Interviewer: The target is an Ecp2 effector protein-like domain-containing protein from Cercospora.

Target sequence: MQFSTTIFAGLLAAAANAAPAPIVGPAVQARQNSQDFCGASPFYDRYDERTKLGWNLPKVSDCQRLAENVANDGNKWEVTSSPNNIASSGTCTFRVSLGSASEEKVYIGNKDVADIILTSIAQYTHGEYVSTQGYRKAKLDAQNTMQCGNNGLETDREASVNWDILNFL

Starting minibinder: SINIMLNKEDQKDLLELLEEVAELVKKLGPAAGEKVKELIEKFAKKVAKRQGEGEEFAKSLMERLQKIVENPAELEYKKELVREDLQ

The predicted pose of the binder on its target:
Amino acid sequence: MQFSTTIFAGLLAAAANAAPAPIVGPAVQARQNSQDFCGASPFYDRYDERTKLGWNLPKVSDCQRLAENVANDGNKWEVTSSPNNIASSGTCTFRVSLGSASEEKVYIGNKDVADIILTSIAQYTHGEYVSTQGYRKAKLDAQNTMQCGNNGLETDREASVNWDILNFL
Amino acid sequence: SINIMLNKEDQKDLLELLEEVAELVKKLGPAAGEKVKELIEKFAKKVAKRQGEGEEFAKSLMERLQKIVENPAELEYKKELVREDLQ
Repeated sequence: MQFSTTIFAGLLAAAANAAPAPIVGPAVQARQNSQDFCGASPFYDRYDERTKLGWNLPKVSDCQRLAENVANDGNKWEVTSSPNNIASSGTCTFRVSLGSASEEKVYIGNKDVADIILTSIAQYTHGEYVSTQGYRKAKLDAQNTMQCGNNGLETDREASVNWDILNFL
Repeated sequence: SINIMLNKEDQKDLLELLEEVAELVKKLGPAAGEKVKELIEKFAKKVAKRQGEGEEFAKSLMERLQKIVENPAELEYKKELVREDLQ
């Protein structure tokens, strides 16, 4: 009866992949903001518009996997004025560009990318799908990286990035 | 599913493909189908070879591109996204 119990508890993958997102609204925002090393991050839900246009949308399961992969890899990505698809998993792609001109190279760190994806999943999921757009404005560290968790290592320089969670390929 | 990330050279090739497919569909309508499939296959194999990938990667890329080109709204949208990447 080993796998009957496993099947009955059947949500092991869901429990392993995501912290429960038990609420919507301000309390979820407050919990995300308690990681206040992440910058301001306006979110725009694009589900209705993109569905109306007939676009294929990212699956929540793929975006969950993408967020997990990004959170665990320790990477950072250069952000330029040209939009670029910096990370993807299945139907879920994170696409980013500079929100304002910069004379120095700007990077976005893996913790910021993961935070944006997880927040989008928690707040803007529609059934099996999620697709959002927004921007994030934050201070840079000494390596010109926007990254959650740079508490006390930030400079006075700021950058903003425009980001998009979409199905690219 | 297989993760596919395109570099700038792949994106240049992708834009050429999407523009050529859009023109073929405009000229030939449904009759474009076989030529479109050939163009997609050629592109997918070229990208797979460039990235050191095999047949499974190429097949996955072909399937995704076929879905894109079958939907006119998707085709135009992807053309716009790729143009943005190449600016």

Designer: All structures and binding effects discussed here are computed, not measured.

Interviewer: What happens with I4E and K78R together?

Designer: Predicted binding is much weaker. In the starting design, Ile4 rests against the target's Leu169, while Lys78 hydrogen-bonds to the backbone of target Asn167 and Phe168. The variant has no reliable docking position. A charge beside leucine may be costly, but this pair cannot separate the substitutions.

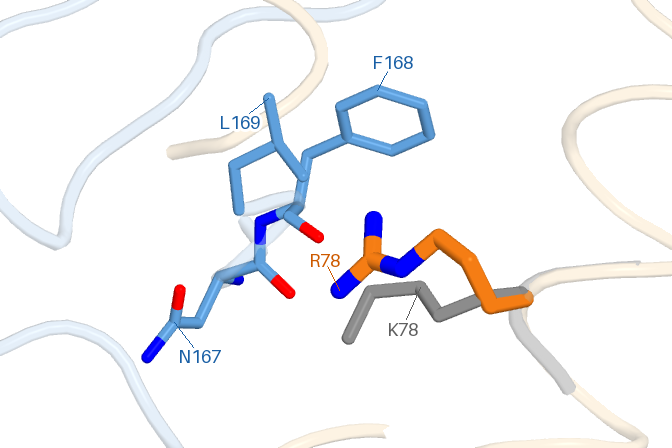
K78R overlaid on the earlier pose near target Asn167, Phe168 and Leu169, with the old side chain gray, the new one orange and target residues blue. Dashes in these pictures mark polar contacts in a single prediction; the discussion ignores those that don't recur across predictions.

Interviewer: And Q11Y, in the binder's first helix?

Designer: Predicted affinity decreases. Gln11 has no consistent contact with the target, and with tyrosine the binding arrangement becomes uncertain. The contacts do not explain why.

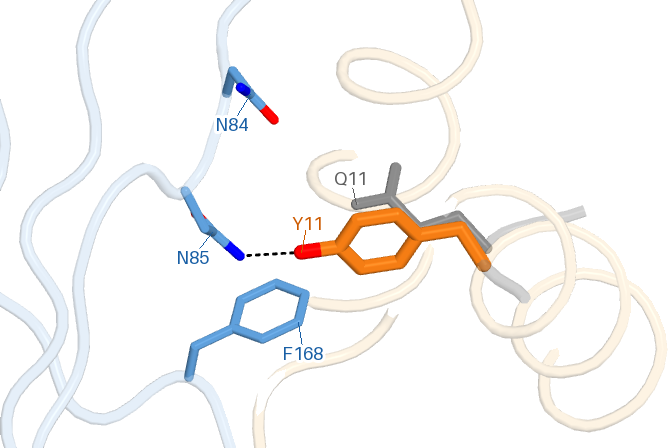
Q11Y with target Asn84, Asn85 and Phe168.

Interviewer: What about L61N with L65H?

Designer: That is a large predicted loss, with no dependable pose. Both leucines lie in the third helix and only graze the target's Leu169. Polar replacements might disturb the binder's own packing, though neither can be blamed individually.

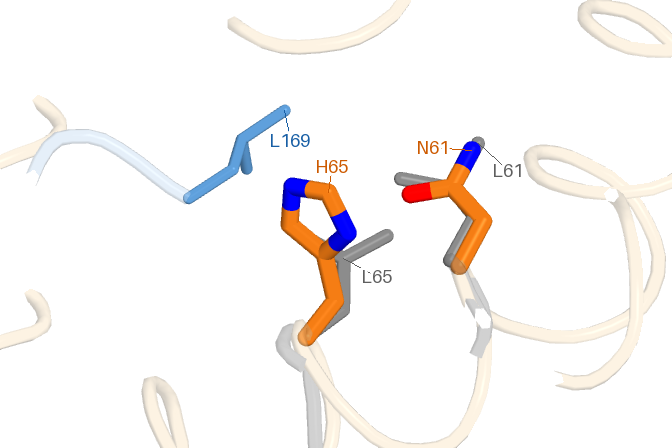
L61N and L65H overlaid on the earlier pose near target Leu169.

Interviewer: How does A73P fare?

Designer: It is predicted to bind far more weakly. Ala73, in the fourth helix, brushes target Leu53 and Trp55, whereas the proline variant has no clear placement. Proline restricts the backbone and lacks an amide hydrogen, so it may distort this stretch.

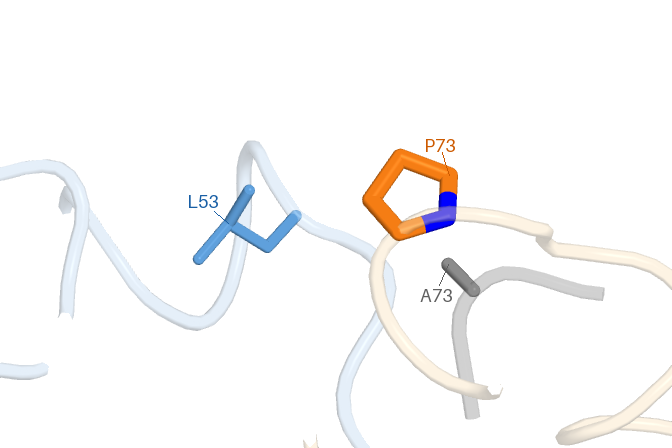
A73P with target Leu53.

Interviewer: And A73E combined with D85N?

Designer: Predicted binding is much stronger, and this variant becomes the template, the design that later substitutions build on. Glu73 is as peripheral as the alanine was. At binder position 85, in the fourth helix, a salt bridge to target Arg95 gives way to hydrogen bonds with Arg95 and the target's own Asn85. An amide both donates and accepts hydrogen bonds, which may suit these partners, but Glu73 could also contribute.

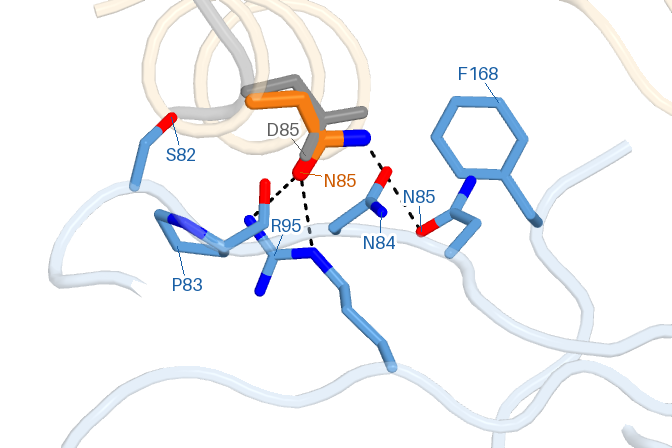
D85N with target Pro83, Asn85, Arg95 and Phe168.

Interviewer: What do M5F and N85P do?

Designer: They are computed to be strongly unfavorable, leaving the complex poorly defined. The binder's Met5, in its opening loop, lies against target Ala87 and Ser88, where a rigid ring may fit badly. Proline cannot reproduce the hydrogen bonds of binder Asn85 and may disrupt the helix. Either could be responsible.

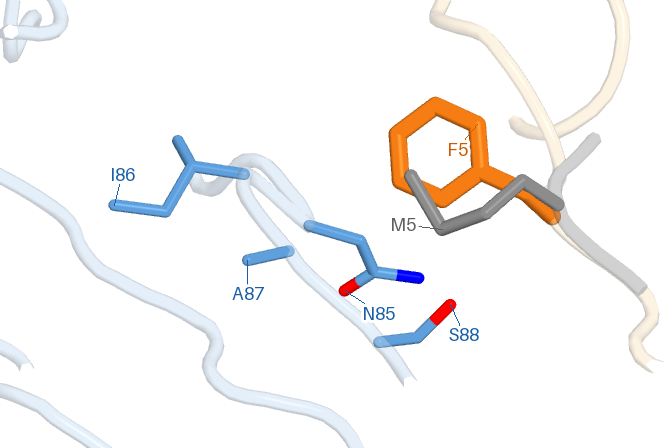
M5F with target Asn85, Ile86, Ala87 and Ser88.

Interviewer: What about N85S alone?

Designer: Predicted affinity falls. Serine loses the hydrogen bonds to target Asn85 and Arg95 and makes only glancing contacts nearby. It is polar, but probably too short to reach those partners.

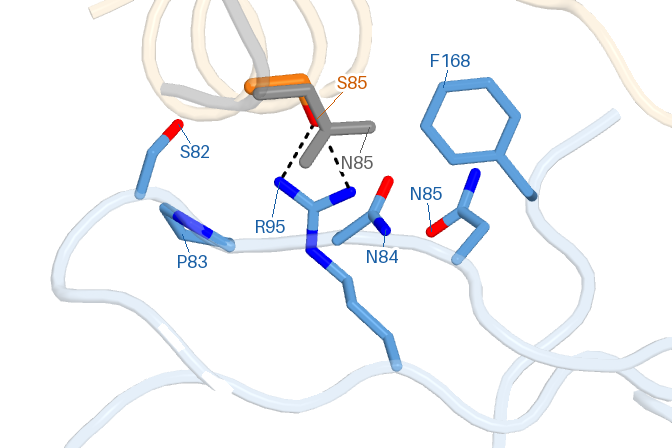
N85S with target Pro83, Asn85, Arg95 and Phe168.

Interviewer: And I4H, in the opening loop?

Designer: The variant is predicted to bind more weakly. Histidine gives up isoleucine's contact with target Leu169, and the binder's Asn3 loses its hydrogen bonds to target Ser88. Binder Gln11 gains contact with target Phe168, apparently without compensating. Hydrophobic packing at position 4 may help hold the loop in place.

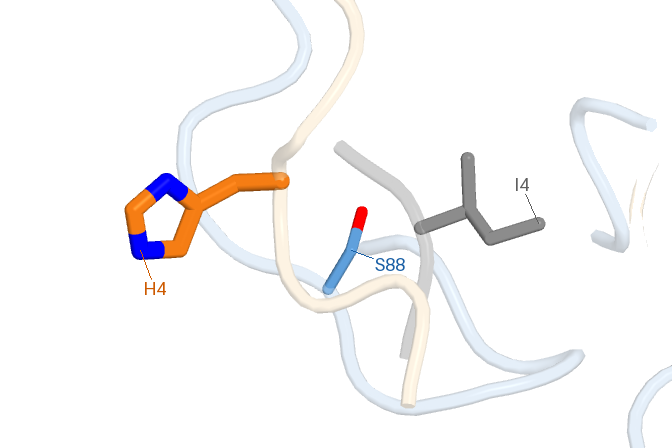
I4H near target Ser88, with the old binder overlaid on the new pose.

Interviewer: What does L6D do in the same loop?

Designer: It brings a large predicted loss. Leu6 also sits against the target's Leu169, and with aspartate no convincing pose emerges. Burying a carboxylate in hydrophobic surroundings is a likely penalty.

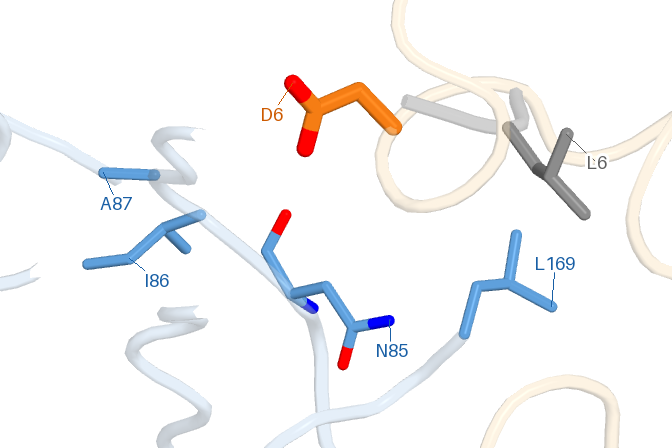
L6D overlaid on the earlier pose near target Asn85, Ile86, Ala87 and Leu169.

Interviewer: How about Q11E with Y77N?

Designer: Predicted affinity increases, and both substitutions enter the template. Position 11 remains marginal to the interface. Asn77, in the fourth helix, meets target Trp55 as tyrosine did, so the ring seems dispensable. The binder's Asn3 actually loses a hydrogen bond to target Ser88. These contacts neither explain the gain nor say which substitution provides it.

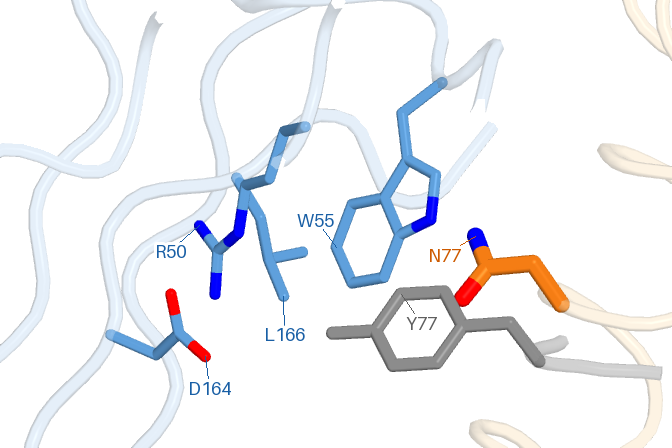
Y77N with target Arg50, Trp55, Asp164 and Leu166.

Interviewer: And E74H, in that helix too?

Designer: This is computed to be favorable and becomes the template. Glu74 contacts target Trp55 and Asn56, hydrogen-bonding to the latter's backbone; histidine instead lies against Leu53 and Gly54. In the binder's opening loop, Ser1 now meets target Gly90, while Asn3 regains its bond to Ser88 and touches Ser89. Binder Leu6 loses its contact with Leu169, and Asn71 its bond to Gly54. The flat ring may let the whole binder settle into a better position.

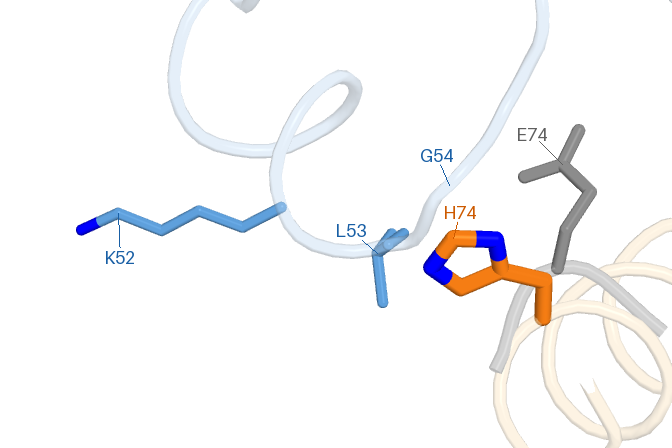
E74H near target Lys52, Leu53 and Gly54, with the old binder overlaid on the new pose.

Interviewer: What follows from N3T and E84L?

Designer: Predicted binding is weaker. Threonine keeps Asn3's hydrogen bond to the backbone of target Gly90 but loses those to Ser88. In the fourth helix, Glu84's salt bridge to target Arg95 is replaced by faint leucine contacts. Both substitutions remove polar interactions, so either may matter.

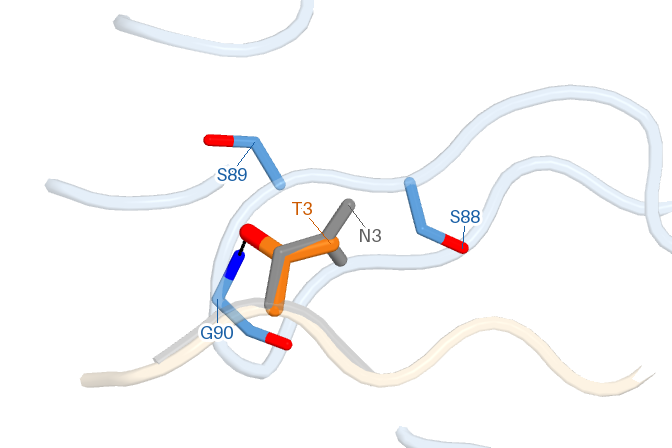
N3T with target Ser88, Ser89 and Gly90.

Interviewer: And N77F together with N85Y?

Designer: Predicted affinity drops sharply. In this template, Asn77 hydrogen-bonds to the backbone of target Leu53; phenylalanine touches Leu53 and Trp55 but cannot make that bond. Tyr85 leans on target Asn84 and Asn85, without asparagine's hydrogen bonds. Binder Leu61 also loses contact with Leu169, and Gln87 its bond to Ser82. Added bulk seems a poor exchange for these interactions, though each ring's share is unknown.

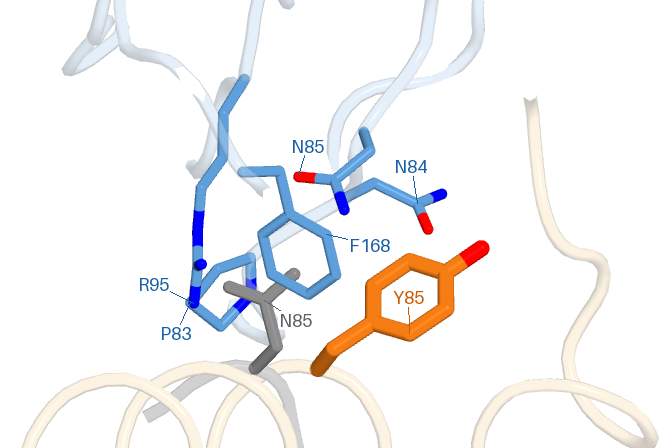
N85Y with target Pro83, Asn84, Asn85, Arg95 and Phe168.

Interviewer: What about E11Y?

Designer: It is a predicted loss. Glu11 now rests against target Phe168, and tyrosine keeps that contact while adding a hydrogen bond to target Asn85. Elsewhere, binder Lys67 reaches Asn56 and Glu84 bonds through its backbone to Ser82, while Leu61 leaves Leu169. The contacts offer no clear explanation, but tyrosine is again unfavorable here.

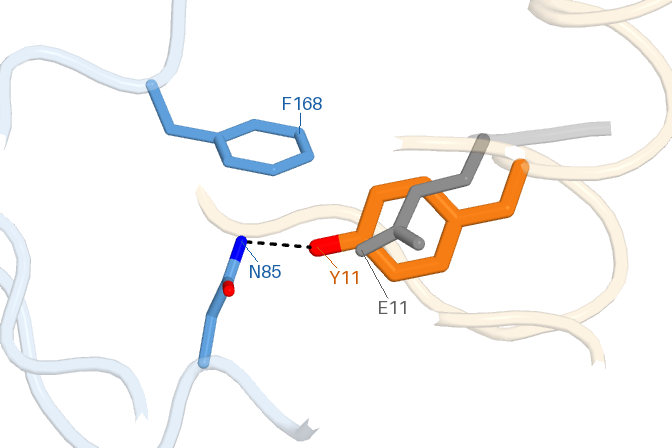
E11Y with target Asn85 and Phe168.

Interviewer: How does K78R behave on its own?

Designer: Predicted binding is essentially unchanged, so the template keeps lysine. Arginine preserves the hydrogen bond to the backbone of target Phe168, adds one to that of Asn167 and nestles against Phe168. Binder His74 also reaches Asn56. Either long, positive side chain seems adequate. That points toward I4E as the trouble in the first variant, although the template has since changed.

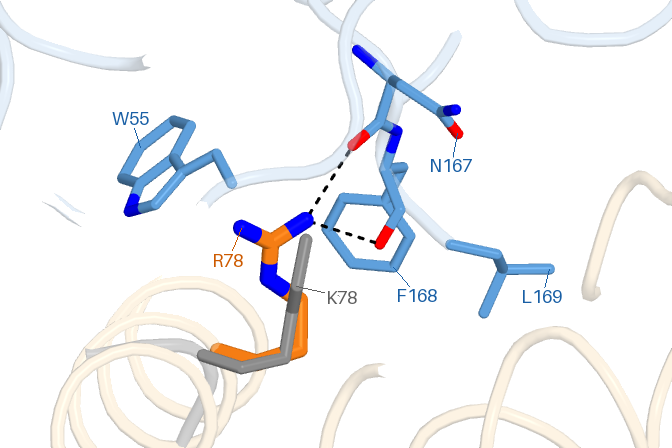
K78R near target Trp55, Asn167, Phe168 and Leu169, with the old binder overlaid on the new pose.

Interviewer: And K78M with E84I?

Designer: The pair is predicted to bind much more weakly, with no trustworthy pose. Methionine has roughly lysine's length but cannot donate its hydrogen bond to target Phe168, and isoleucine cannot form the salt bridge to Arg95. Their effects cannot be separated here.

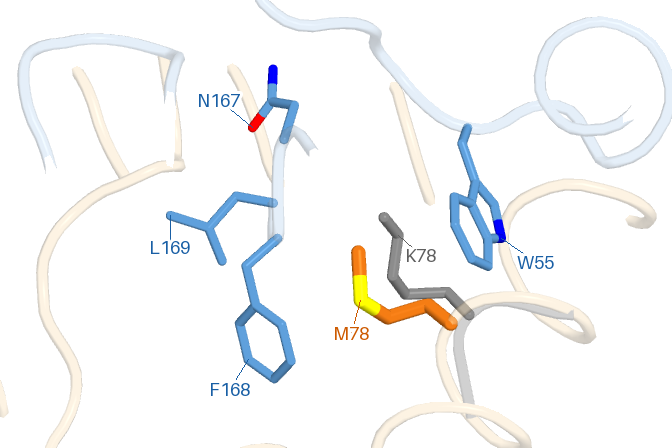
K78M overlaid on the earlier pose near target Trp55, Asn167, Phe168 and Leu169.

Interviewer: What does K78A do?

Designer: It is computed to be highly unfavorable, and the docking becomes uncertain. Alanine removes lysine's reach, charge and hydrogen bond to the target's Phe168 backbone. Since arginine is tolerated, a long, positively charged donor appears important.

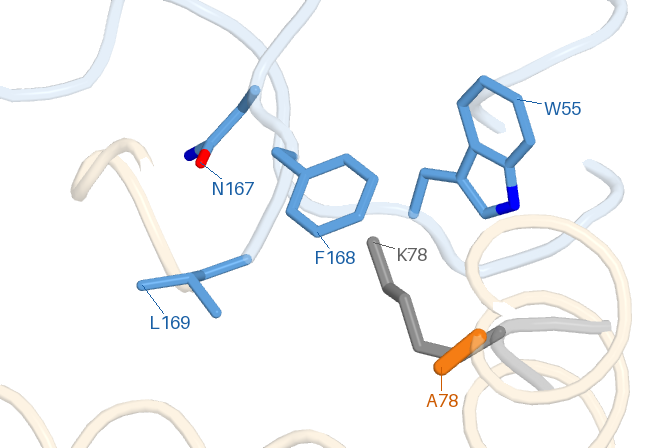
K78A overlaid on the earlier pose near target Trp55, Asn167, Phe168 and Leu169.

Interviewer: Which design is best overall?

Designer: The template carrying Q11E, A73E, E74H, Y77N and D85N. Its modelled interface is well defined, and its predicted binding is much stronger than the starting design's.

Final sequence: SINIMLNKEDEKDLLELLEEVAELVKKLGPAAGEKVKELIEKFAKKVAKRQGEGEEFAKSLMERLQKIVENPEHLENKKELVRENLQ

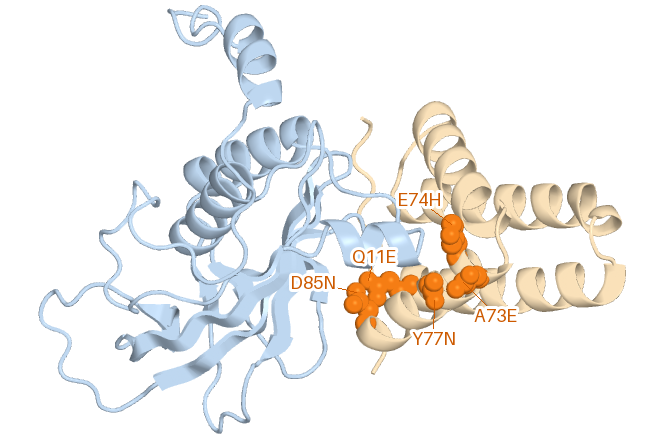
The final complex, with the target pale blue, the binder pale orange and side chains that differ from the start as orange spheres.

Interviewer: What does this target want from a binder?

Designer: The predictions favor hydrophobic cover for the target's last residues: binder Ile4, Leu61, Arg64 and Ile68 around Leu169, and Leu81 and Val82 against Phe168. Along the target's stretch from Asn85 to Gly90, the best design keeps Met5 for packing and Asn3 for hydrogen bonds.

On the binder's fourth helix, they favor histidine at 74 beside target Leu53 and Gly54, lysine or arginine at 78 for the Phe168 backbone, and asparagine at 85 for target Asn85 and Arg95. Binder Asn77, bonding to Leu53, and Glu84, pairing with Arg95, also belong, though neither is varied alone.

The predictions disfavor histidine at 4, aspartate at 6, tyrosine at 11, proline at 73 and shortened side chains at 78 or 85. Variants that trade polar partners for hydrophobic bulk also fare poorly, and extra contacts alone do not guarantee a predicted gain.